# Reshaping a nanobody against hydroxymyristoyl-ACP dehydratase

How does a binder grip a surface where greasy side chains, charges and exposed backbone lie side by side? This site on hydroxymyristoyl-ACP dehydratase from Streptosporangiaceae offers a strand edge, an acidic loop and a helix of mixed character. Covering its nonpolar groups is generally favorable, but each polar group stripped of water needs a new partner. All structures and binding outcomes here come from a structure prediction model, and none has been measured.

The target sequence: MTALTATVLLDPDEPVLAGHYPGFPVFPGVRVVELADQTVRASAADLELAEIVSARFLRPVLPGDLITVEATLRGGDCTAVVTTDRGETARLRLRYREIGKGGNP

The starting nanobody: EVQLVESGGGLVQPGGSLRLSCAASGFTISNYVMSWVRQAPGKGLEWIGRIRPSGSTAYNPSLKSLVTISRDNSKNTLYLQMNSLRAEDTATYYCARFPPIPGLPFLGVDIWGQGTTVTVSS

The two are predicted to dock like this:
């Protein structure tokens, strides 16, 4: 079992907050999943995300939010809880696989 | 050794003012995004504001009228001025260094100070 954490800021002046994403629209929830995935892979570089088993988005992330990701990785199974000072923002269940290992979905 | 040390906390009455300091060593604060963050007892972390290398500031909208961030580059020191303090401002106050996270639209914390405690009590 590996416990992983990251703390980040969504800067109020970040251009992406104006909804002007170049090319393709990206929902705030997708960015939260990306943050959680990066948090896991920063400590487990031999793994890649195989599946988003579930994702619950309880509250949006707002400009000026300080976001804490707390992830617990057991084998390839990950639970990530994302919080702000307003409470739990997201709860994710992610499945990882070893990069370059065959035969696993 | 990179280090951040906060000071200036203590007991203050409601309606009072307080200035916190954050002395940095091992790096030059004007080269980094620096932030103040607080944590009230039993609560999560709350971002207060940040100052960019350019001197540009931004603040948590709920606190904007009550706080001011500044720095003195000759002392390598970050400041937080707080006014009109209330009981809910009781917290441990941290300064932190917030570099950009590659590939994501977030700033991540890589260095925390030890914290200084402010108690607002009537």
């Amino acid at each position: 079992m590996t416990a992983l954490t990251a703390t980040v800021l969504l800067d109020p002046d970040e251009p992406v907050l104006a909804g002007h994403y170049p090319g393709f629209p990206v929902f705030p929830g997708v960015r939260v999943v990306e943050l959680a995935d990066q948090t896991v892979r920063a400590s487990a570089a031999d793994l890649e995300l195989a599946e988003i088993v579930s994702a619950r988005f309880l509250r949006p992330v707002l400009p000026g939010d300080l976001i804490t990701v707390e992830a617990t990785l057991r084998g390839g199974d990950c639970t990530a809880v994302v919080t702000t000072d307003r409470g739990e923002t997201a709860r994710l269940r992610l499945r990882y696989r070893e990069i370059g290992k065959g035969g696993n979905p | 050794e990179v280090q951040l040390v906060e000071s200036g906390g203590g007991l203050v009455q409601p309606g009072g003012s307080l200035r916190l300091s954050c002395a940095a060593s091992g790096f030059t604060i004007s080269n980094y995004v620096m932030s103040w963050v607080r944590q009230a007892p039993g609560k999560g972390l709350e971002w207060i504001g940040r100052i960019r290398p350019s001197g540009s500031t931004a603040y948590n909208p709920s606190l904007k009228s009550l706080v001011t961030i500044s720095r003195d580059n000759s002392k390598n020191t970050l400041y937080l001025q707080m006014n009109s303090l209330r009981a809910e401002d009781t917290a441990t106050y941290y300064c932190a260094r917030f570099p950009p996270i590659p590939g994501l639209p977030f700033l991540g914390v890589d260095i925390w100070g030890q914290g200084t405690t402010v108690t607002v009590s009537s």

Residues are numbered sequentially along each chain, without an antibody numbering scheme. At the start, the binder's third binding loop, CDR3, pairs its backbone with target Thr7 and Leu9 and reaches across to the helix carrying Arg31, Glu34, Leu35 and Gln38. Arginines in CDR2 meet the acidic loop, while the framework covers target Leu66. Each variant is compared with the baseline, the best design up to that point.

## 1. Pro99Ile

Binder Pro99, in CDR3, has no lasting contact with the target. What happens if it becomes isoleucine?

Prediction: Computed binding goes up, and the change enters the baseline. Ile99 makes no steady contact either, but the backbone of binder Pro102 gains a hydrogen bond to target Gln38. The effect is probably indirect, through the shape of the loop.

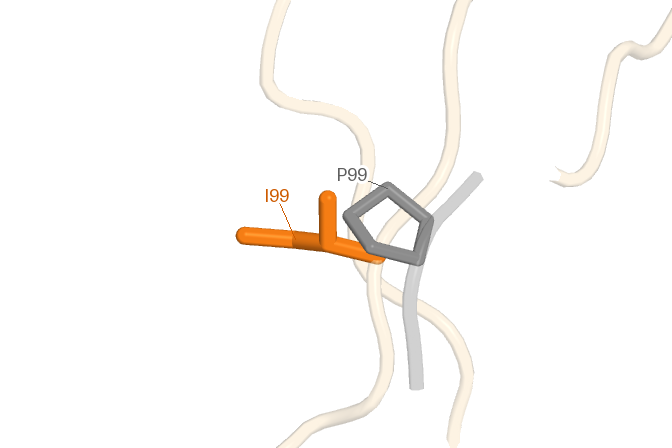
Pro99Ile, with the old side chain gray and the new one orange; target residues, blue in close-ups, are too distant to appear here. In every panel, a dashed line is a polar contact in that particular model; only those that persist from model to model count as bonds in the text.

## 2. Phe106Arg

Further along CDR3, Phe106 nestles among target Val8, Leu10, Phe27, Leu35 and Ile67. How does arginine fare there?

Prediction: The change is predicted to impair binding and is dropped. Arg106 forms a salt bridge with target Glu14 but keeps only Phe27 of the former partners, and neighboring loop residues lose contacts too. The ion pair apparently cannot pay for vacating a hydrophobic pocket.

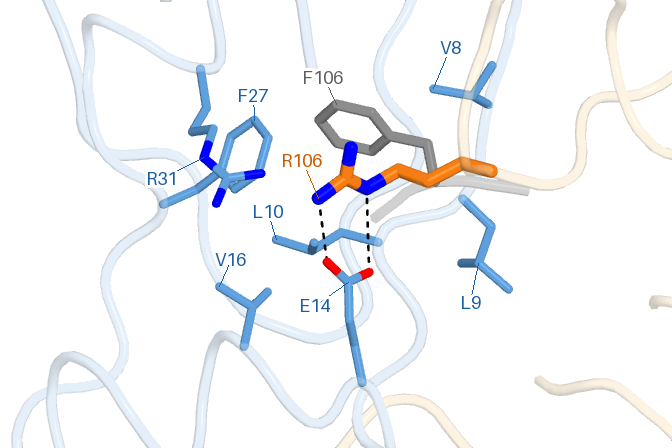
Phe106Arg with target Val8, Leu10, Glu14 and Phe27.

## 3. Phe106Tyr

Suppose the binder's ring in that same nonpolar pocket acquires a hydroxyl. What does tyrosine do?

Prediction: Computed binding is about the same, so phenylalanine stays. Tyr106 touches target Val8, Arg31, Leu35 and Ile67 and hydrogen bonds to the Arg31 backbone, while binder Pro102 loses its bond to Gln38. The ring seems to preserve enough burial for the exchange to come out even.

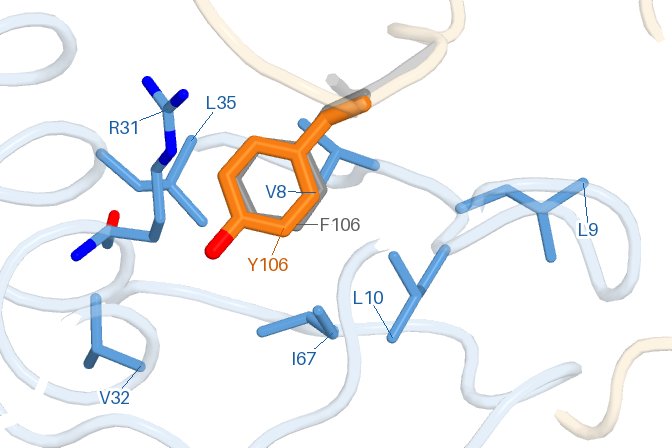
Phe106Tyr among target Val8, Arg31, Leu35 and Ile67.

## 4. Phe106Ile

Most of the pocket around binder Phe106 is aliphatic. What if its occupant is too, as isoleucine?

Prediction: Predicted affinity is lower, and the baseline stands. Ile106 still meets target Val8, Leu10, Phe27 and Leu35 but misses Ile67, and binder Pro105 leaves target Val16. A smaller, branched side chain probably fills the pocket less completely than a ring.

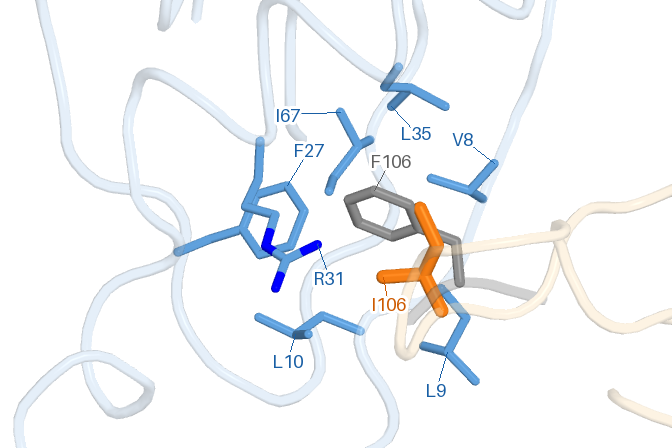
Phe106Ile with target Val8, Leu10, Phe27, Leu35 and Ile67.

## 5. Pro105Asn

Next door in CDR3, Pro105 rests against target Glu14, Val16 and Phe27. What follows from putting asparagine here?

Prediction: This is a predicted loss, so proline remains. Asn105 only grazes target Glu14 and Arg31, and the bond from binder Pro102 to Gln38 disappears. Proline likely supplies both a compact nonpolar surface and a backbone restraint that asparagine lacks.

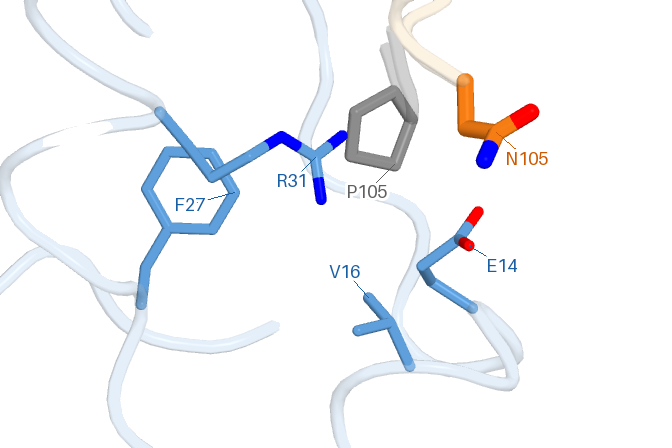
Pro105Asn beside target Glu14, Val16, Phe27 and Arg31.

## 6. Gly108Leu

Gly108 lies between the CDR3 residues that pair with the target strand, and just brushes target Thr7 and Val8. What does a leucine side chain do here?

Prediction: Predicted affinity is higher, and Leu108 joins the baseline. It settles against target Val8, which binder Ile101 gives up. Covering that valine plausibly outweighs the contacts lost elsewhere, including the hydrogen bond from binder Pro102.

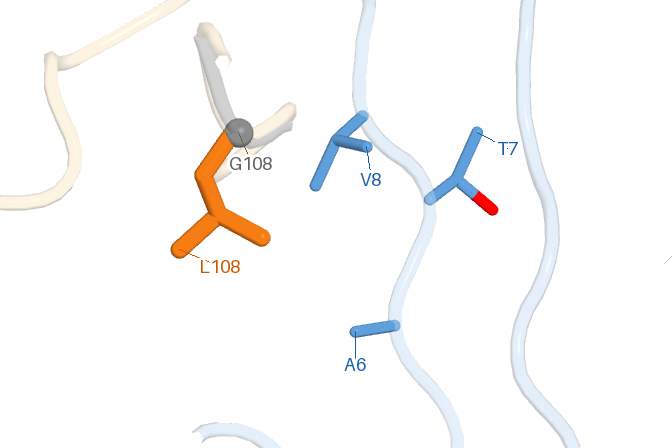
Gly108Leu alongside target Ala6, Thr7 and Val8.

## 7. Leu104Asp

In CDR3, Leu104 leans on Glu34 and Gln38 of the target helix, near Arg31. How is an aspartate received?

Prediction: Computed binding goes down sharply, and leucine is retained. Asp104 makes a salt bridge with target Arg31 but also sits close to the negative Glu34. Repulsion, the cost of shedding water and the loss of leucine's packing probably overwhelm the attraction.

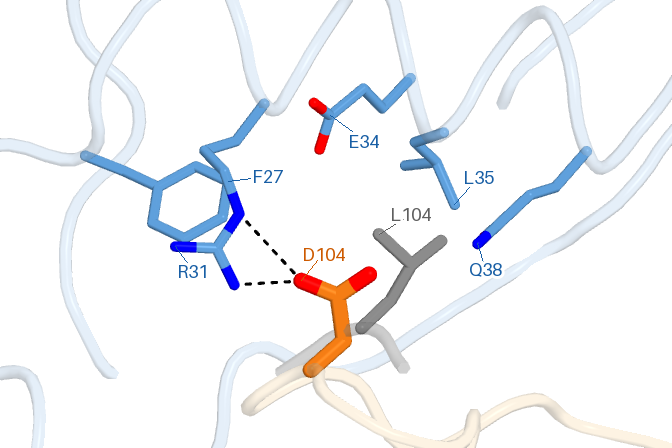
Leu104Asp near target Arg31, Glu34, Leu35 and Gln38.

## 8. Phe106Asp

Binder Phe106 still contacts target Val8, Leu10, Phe27, Leu35 and Ile67, with Arg31 close by. What about aspartate in this position?

Prediction: The result is a large predicted loss, and the variant is set aside. Asp106 pairs with Arg31 and touches Val8, Leu10 and Leu35, but no longer Phe27 or Ile67. Placing a short, charged group among hydrocarbons is presumably costly, even with a salt bridge.

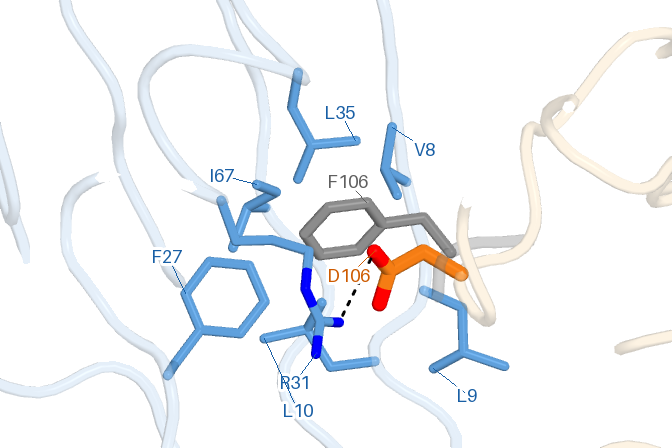
Phe106Asp amid target Val8, Leu10, Arg31 and Leu35.

## 9. Leu108Tyr

Binder Leu108 now covers target Val8. How does the larger, aromatic tyrosine compare?

Prediction: Predicted affinity is far lower, so Leu108 stays. Tyr108 merely skims target Thr7 and Val8, and binder Pro105 and Phe106 both lose touch with target Phe27. The rigid ring may fit poorly beside the strand and displace the rest of the loop.

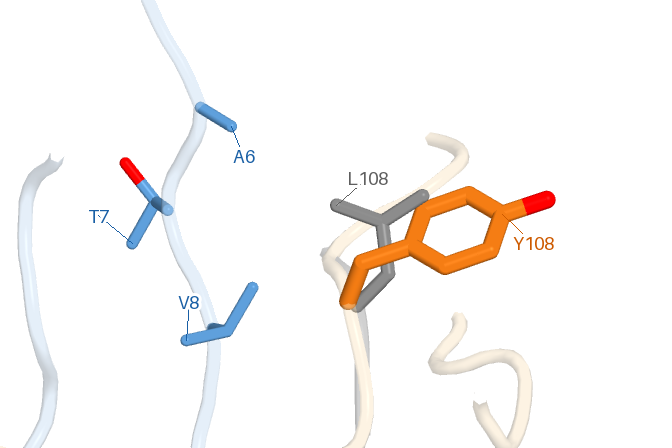
Leu108Tyr next to target Ala6, Thr7 and Val8.

## 10. Phe98Leu

Near the base of CDR3, Phe98 lies against target Leu9. What comes of exchanging it for leucine?

Prediction: The change is predicted to improve binding and is carried forward. Leu98 keeps the Leu9 contact, and binder Pro105 and Phe106 now reach target Arg31, although Leu104 leaves Gln38. The local contact does not explain the gain; perhaps less bulk lets the loop seat differently.

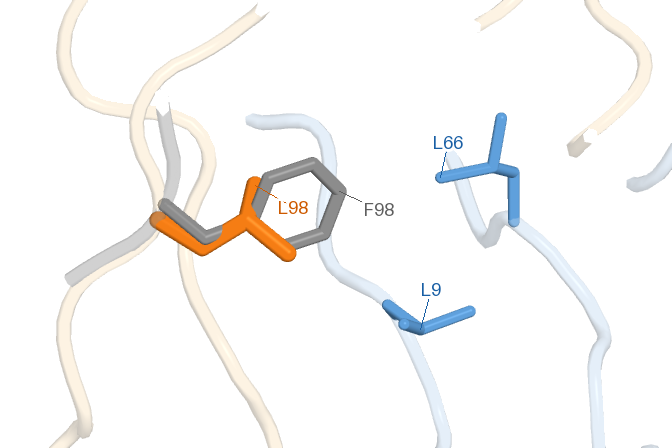
Phe98Leu with target Leu9 and Leu66.

## 11. Ile101Arg

In this baseline, Ile101 of CDR3 makes only glancing contact with target Val8, Leu35 and Gln38. What does a long, charged arginine bring?

Prediction: Computed binding goes down, and isoleucine is kept. Arg101 hydrogen bonds to Gln38, while target Arg31 trades its contact with binder Pro105 for one with Leu104. The new bond may not repay the cost of bringing a charge near nonpolar residues.

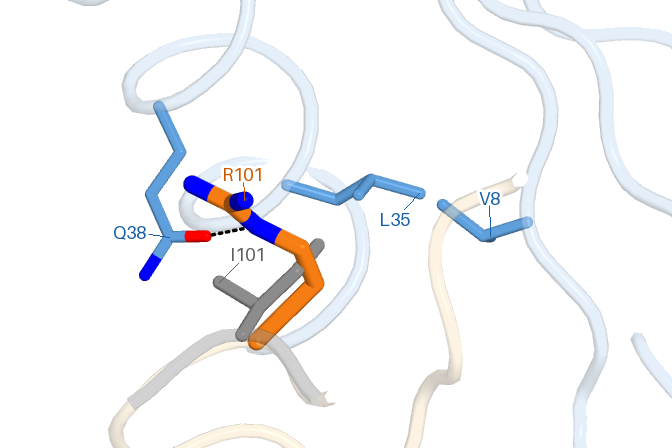
Ile101Arg near target Val8, Leu35 and Gln38.

## 12. Gly103Pro

The backbone of Gly103, midway along CDR3, hydrogen bonds to target Arg31. What if proline stiffens this spot?

Prediction: Predicted affinity is essentially unchanged, and glycine remains. Pro103 loses the bond and scarcely meets Arg31, while binder Leu104 gains contact with target Leu35. These shifts may offset each other.

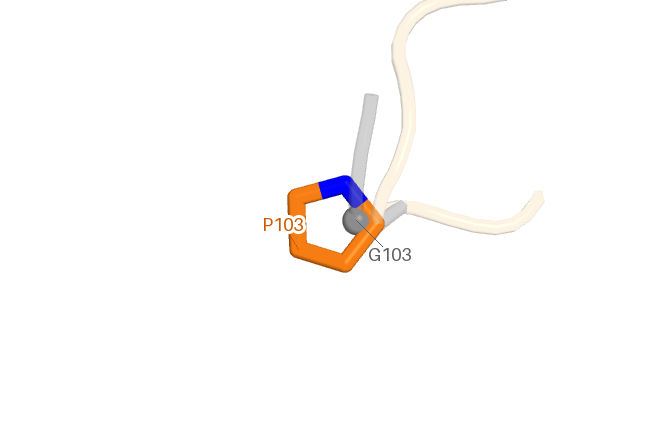
Gly103Pro, with no target residue near enough to draw.

## 13. Gly55Arg

Over in CDR2, Gly55 has no persistent partner on the target. How does the design respond to an arginine there?

Prediction: Computed binding holds level, and the change is not adopted. Arg55 finds no steady partner either, which suggests that an added charge does little unless it is placed to meet one.

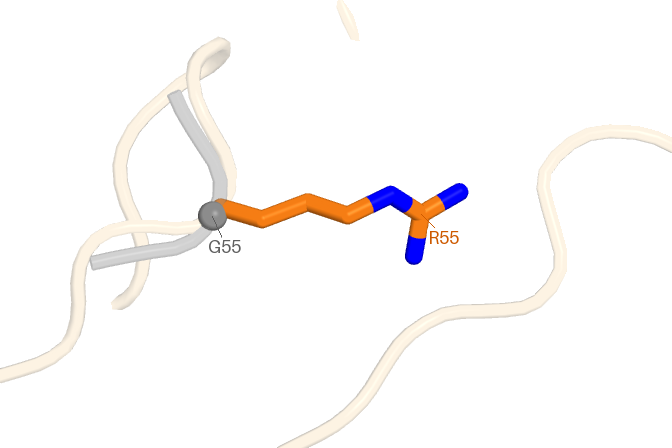
Gly55Arg, with no target residue within drawing range.

## 14. Val109Gln

Val109 of CDR3 touches target Thr7 and shares a backbone hydrogen bond with it. What happens with glutamine?

Prediction: Glutamine is predicted to impair binding, so valine stays. Gln109 keeps both interactions and even reaches target Leu66, so the contacts alone do not explain the loss. A flexible, polar amide may suit this partly greasy surface less than a nonpolar group does.

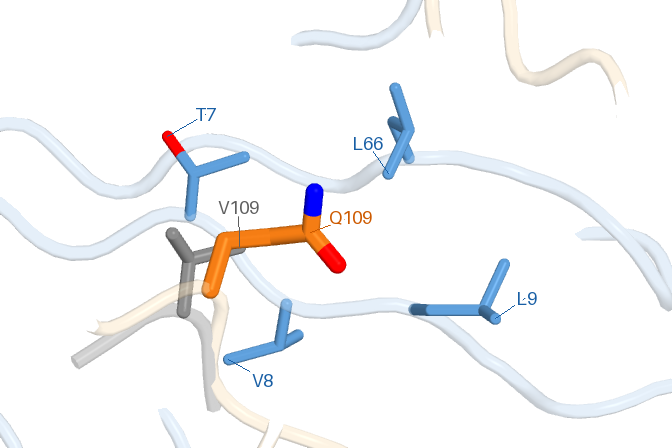
Val109Gln beside target Thr7, Val8, Leu9 and Leu66.

## 15. Leu107Tyr

Leu107, also in CDR3, pairs its backbone with target Leu9 and lies against Leu9 and Asp11. How does tyrosine do in its place?

Prediction: A predicted loss leaves the baseline as it is. Tyr107 retains the backbone bond and the Asp11 contact but stops packing against Leu9, and binder Phe106 loses target Arg31. Leucine's shape probably matches this surface better.

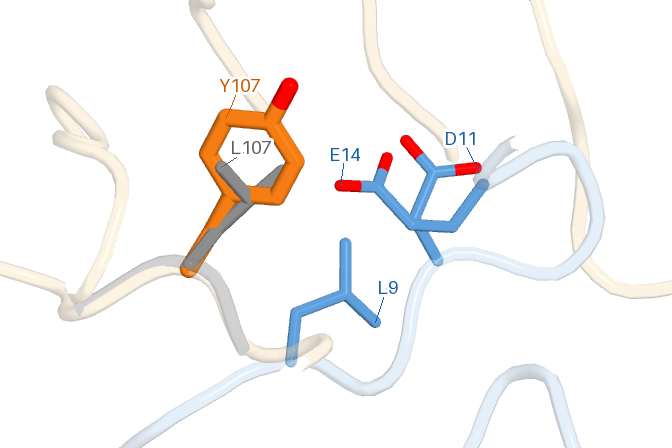
Leu107Tyr with target Leu9, Asp11 and Glu14.

## 16. Ile99Thr

Binder Ile99 still has no regular contact with the target. What is the effect of the smaller, more polar threonine?

Prediction: There is no clear predicted gain or loss, and isoleucine stays. Thr99 also lacks a steady partner, and binder Phe106 slips away from target Arg31. Hydrophobicity seems to matter little at position 99.

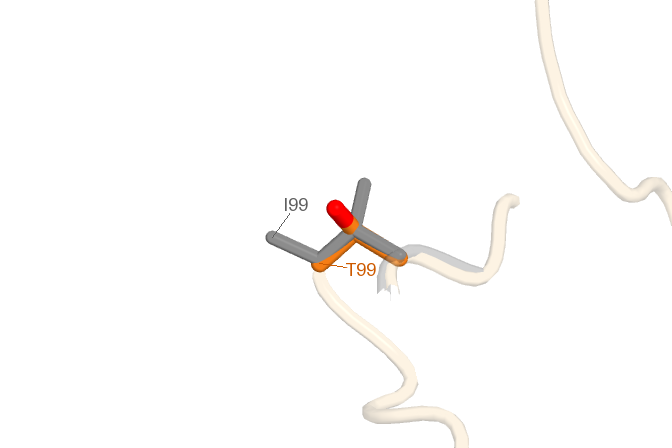
Ile99Thr, with the target too far away to be shown.

## 17. Ile99Val

And if that same partnerless Ile99 in the binder is shortened to valine?

Prediction: Computed binding is again about the same, and the baseline is unaltered. Val99 gains no contact. Since isoleucine, threonine and valine behave alike, the earlier gain may come from removing proline or from the beta branching they share.

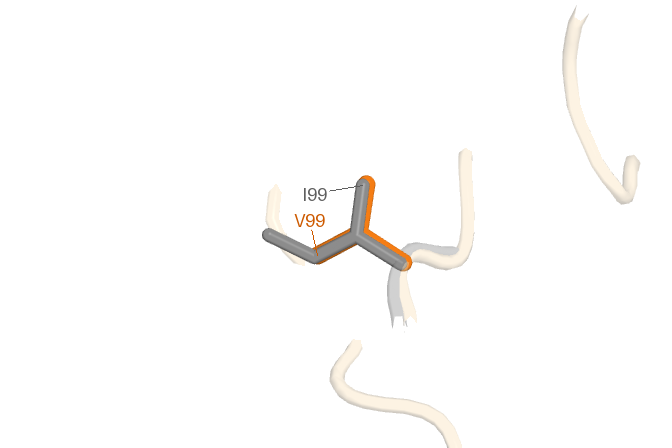
Ile99Val, with no target residue close enough to appear.

## 18. Val109Phe

Binder Val109 holds target Thr7 through both packing and backbone pairing. What does phenylalanine make of this position?

Prediction: Predicted affinity hardly moves, so valine is retained. Phe109 keeps the Thr7 interactions and spreads onto target Val8, Leu9 and Leu66, while binder Pro105 and Phe106 lose Arg31. Wider coverage here may be cancelled by looser seating at the helix.

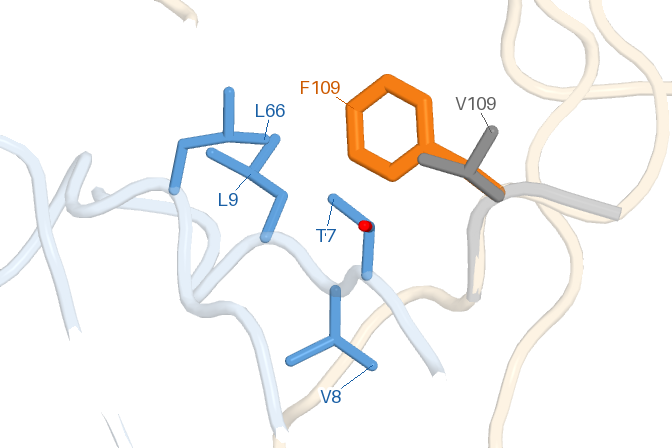
Val109Phe against target Thr7, Val8, Leu9 and Leu66.

## What this target asks of a binder

The best design overall combines Phe98Leu, Pro99Ile and Gly108Leu. Its predicted binding is far better than that of the starting nanobody, and its interface is modelled with confidence.

The final sequence: EVQLVESGGGLVQPGGSLRLSCAASGFTISNYVMSWVRQAPGKGLEWIGRIRPSGSTAYNPSLKSLVTISRDNSKNTLYLQMNSLRAEDTATYYCARLIPIPGLPFLLVDIWGQGTTVTVSS

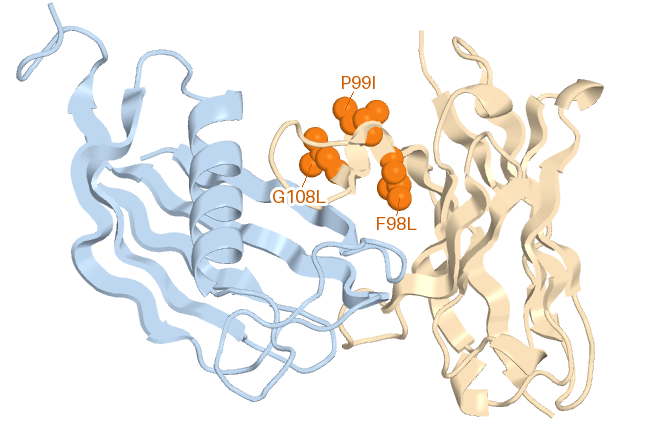
The whole final complex, with the target pale blue, the binder pale orange and the changed side chains Leu98, Ile99 and Leu108 as orange spheres.

The predictions favor a largely nonpolar CDR3 whose backbone, at positions 107 and 109, pairs with target Leu9 and Thr7. At binder position 106 they favor an aromatic ring, phenylalanine or tyrosine, in the pocket around target Val8, Leu35 and Ile67. Around it, they prefer proline at 105, isoleucine at 101 and leucine at 98, 104, 107 and 108 to the alternatives tried. Position 109 accepts valine or phenylalanine, and 99 accepts isoleucine, valine or threonine.

Outside CDR3, binder Arg50 and Arg52 form salt bridges with the target's acidic loop, and Val37, Trp47 and Trp112 extend the packing. No variant changes these residues, so their contributions are untested.

The predictions argue against charges at binder positions 101, 104 and 106, amides at 105 and 109, and aromatic rings in place of leucine at 98, 107 and 108. Among these variants, a new salt bridge never makes up for the nonpolar side chain it replaces, and computed binding is best served by hydrophobic groups sized to their spaces.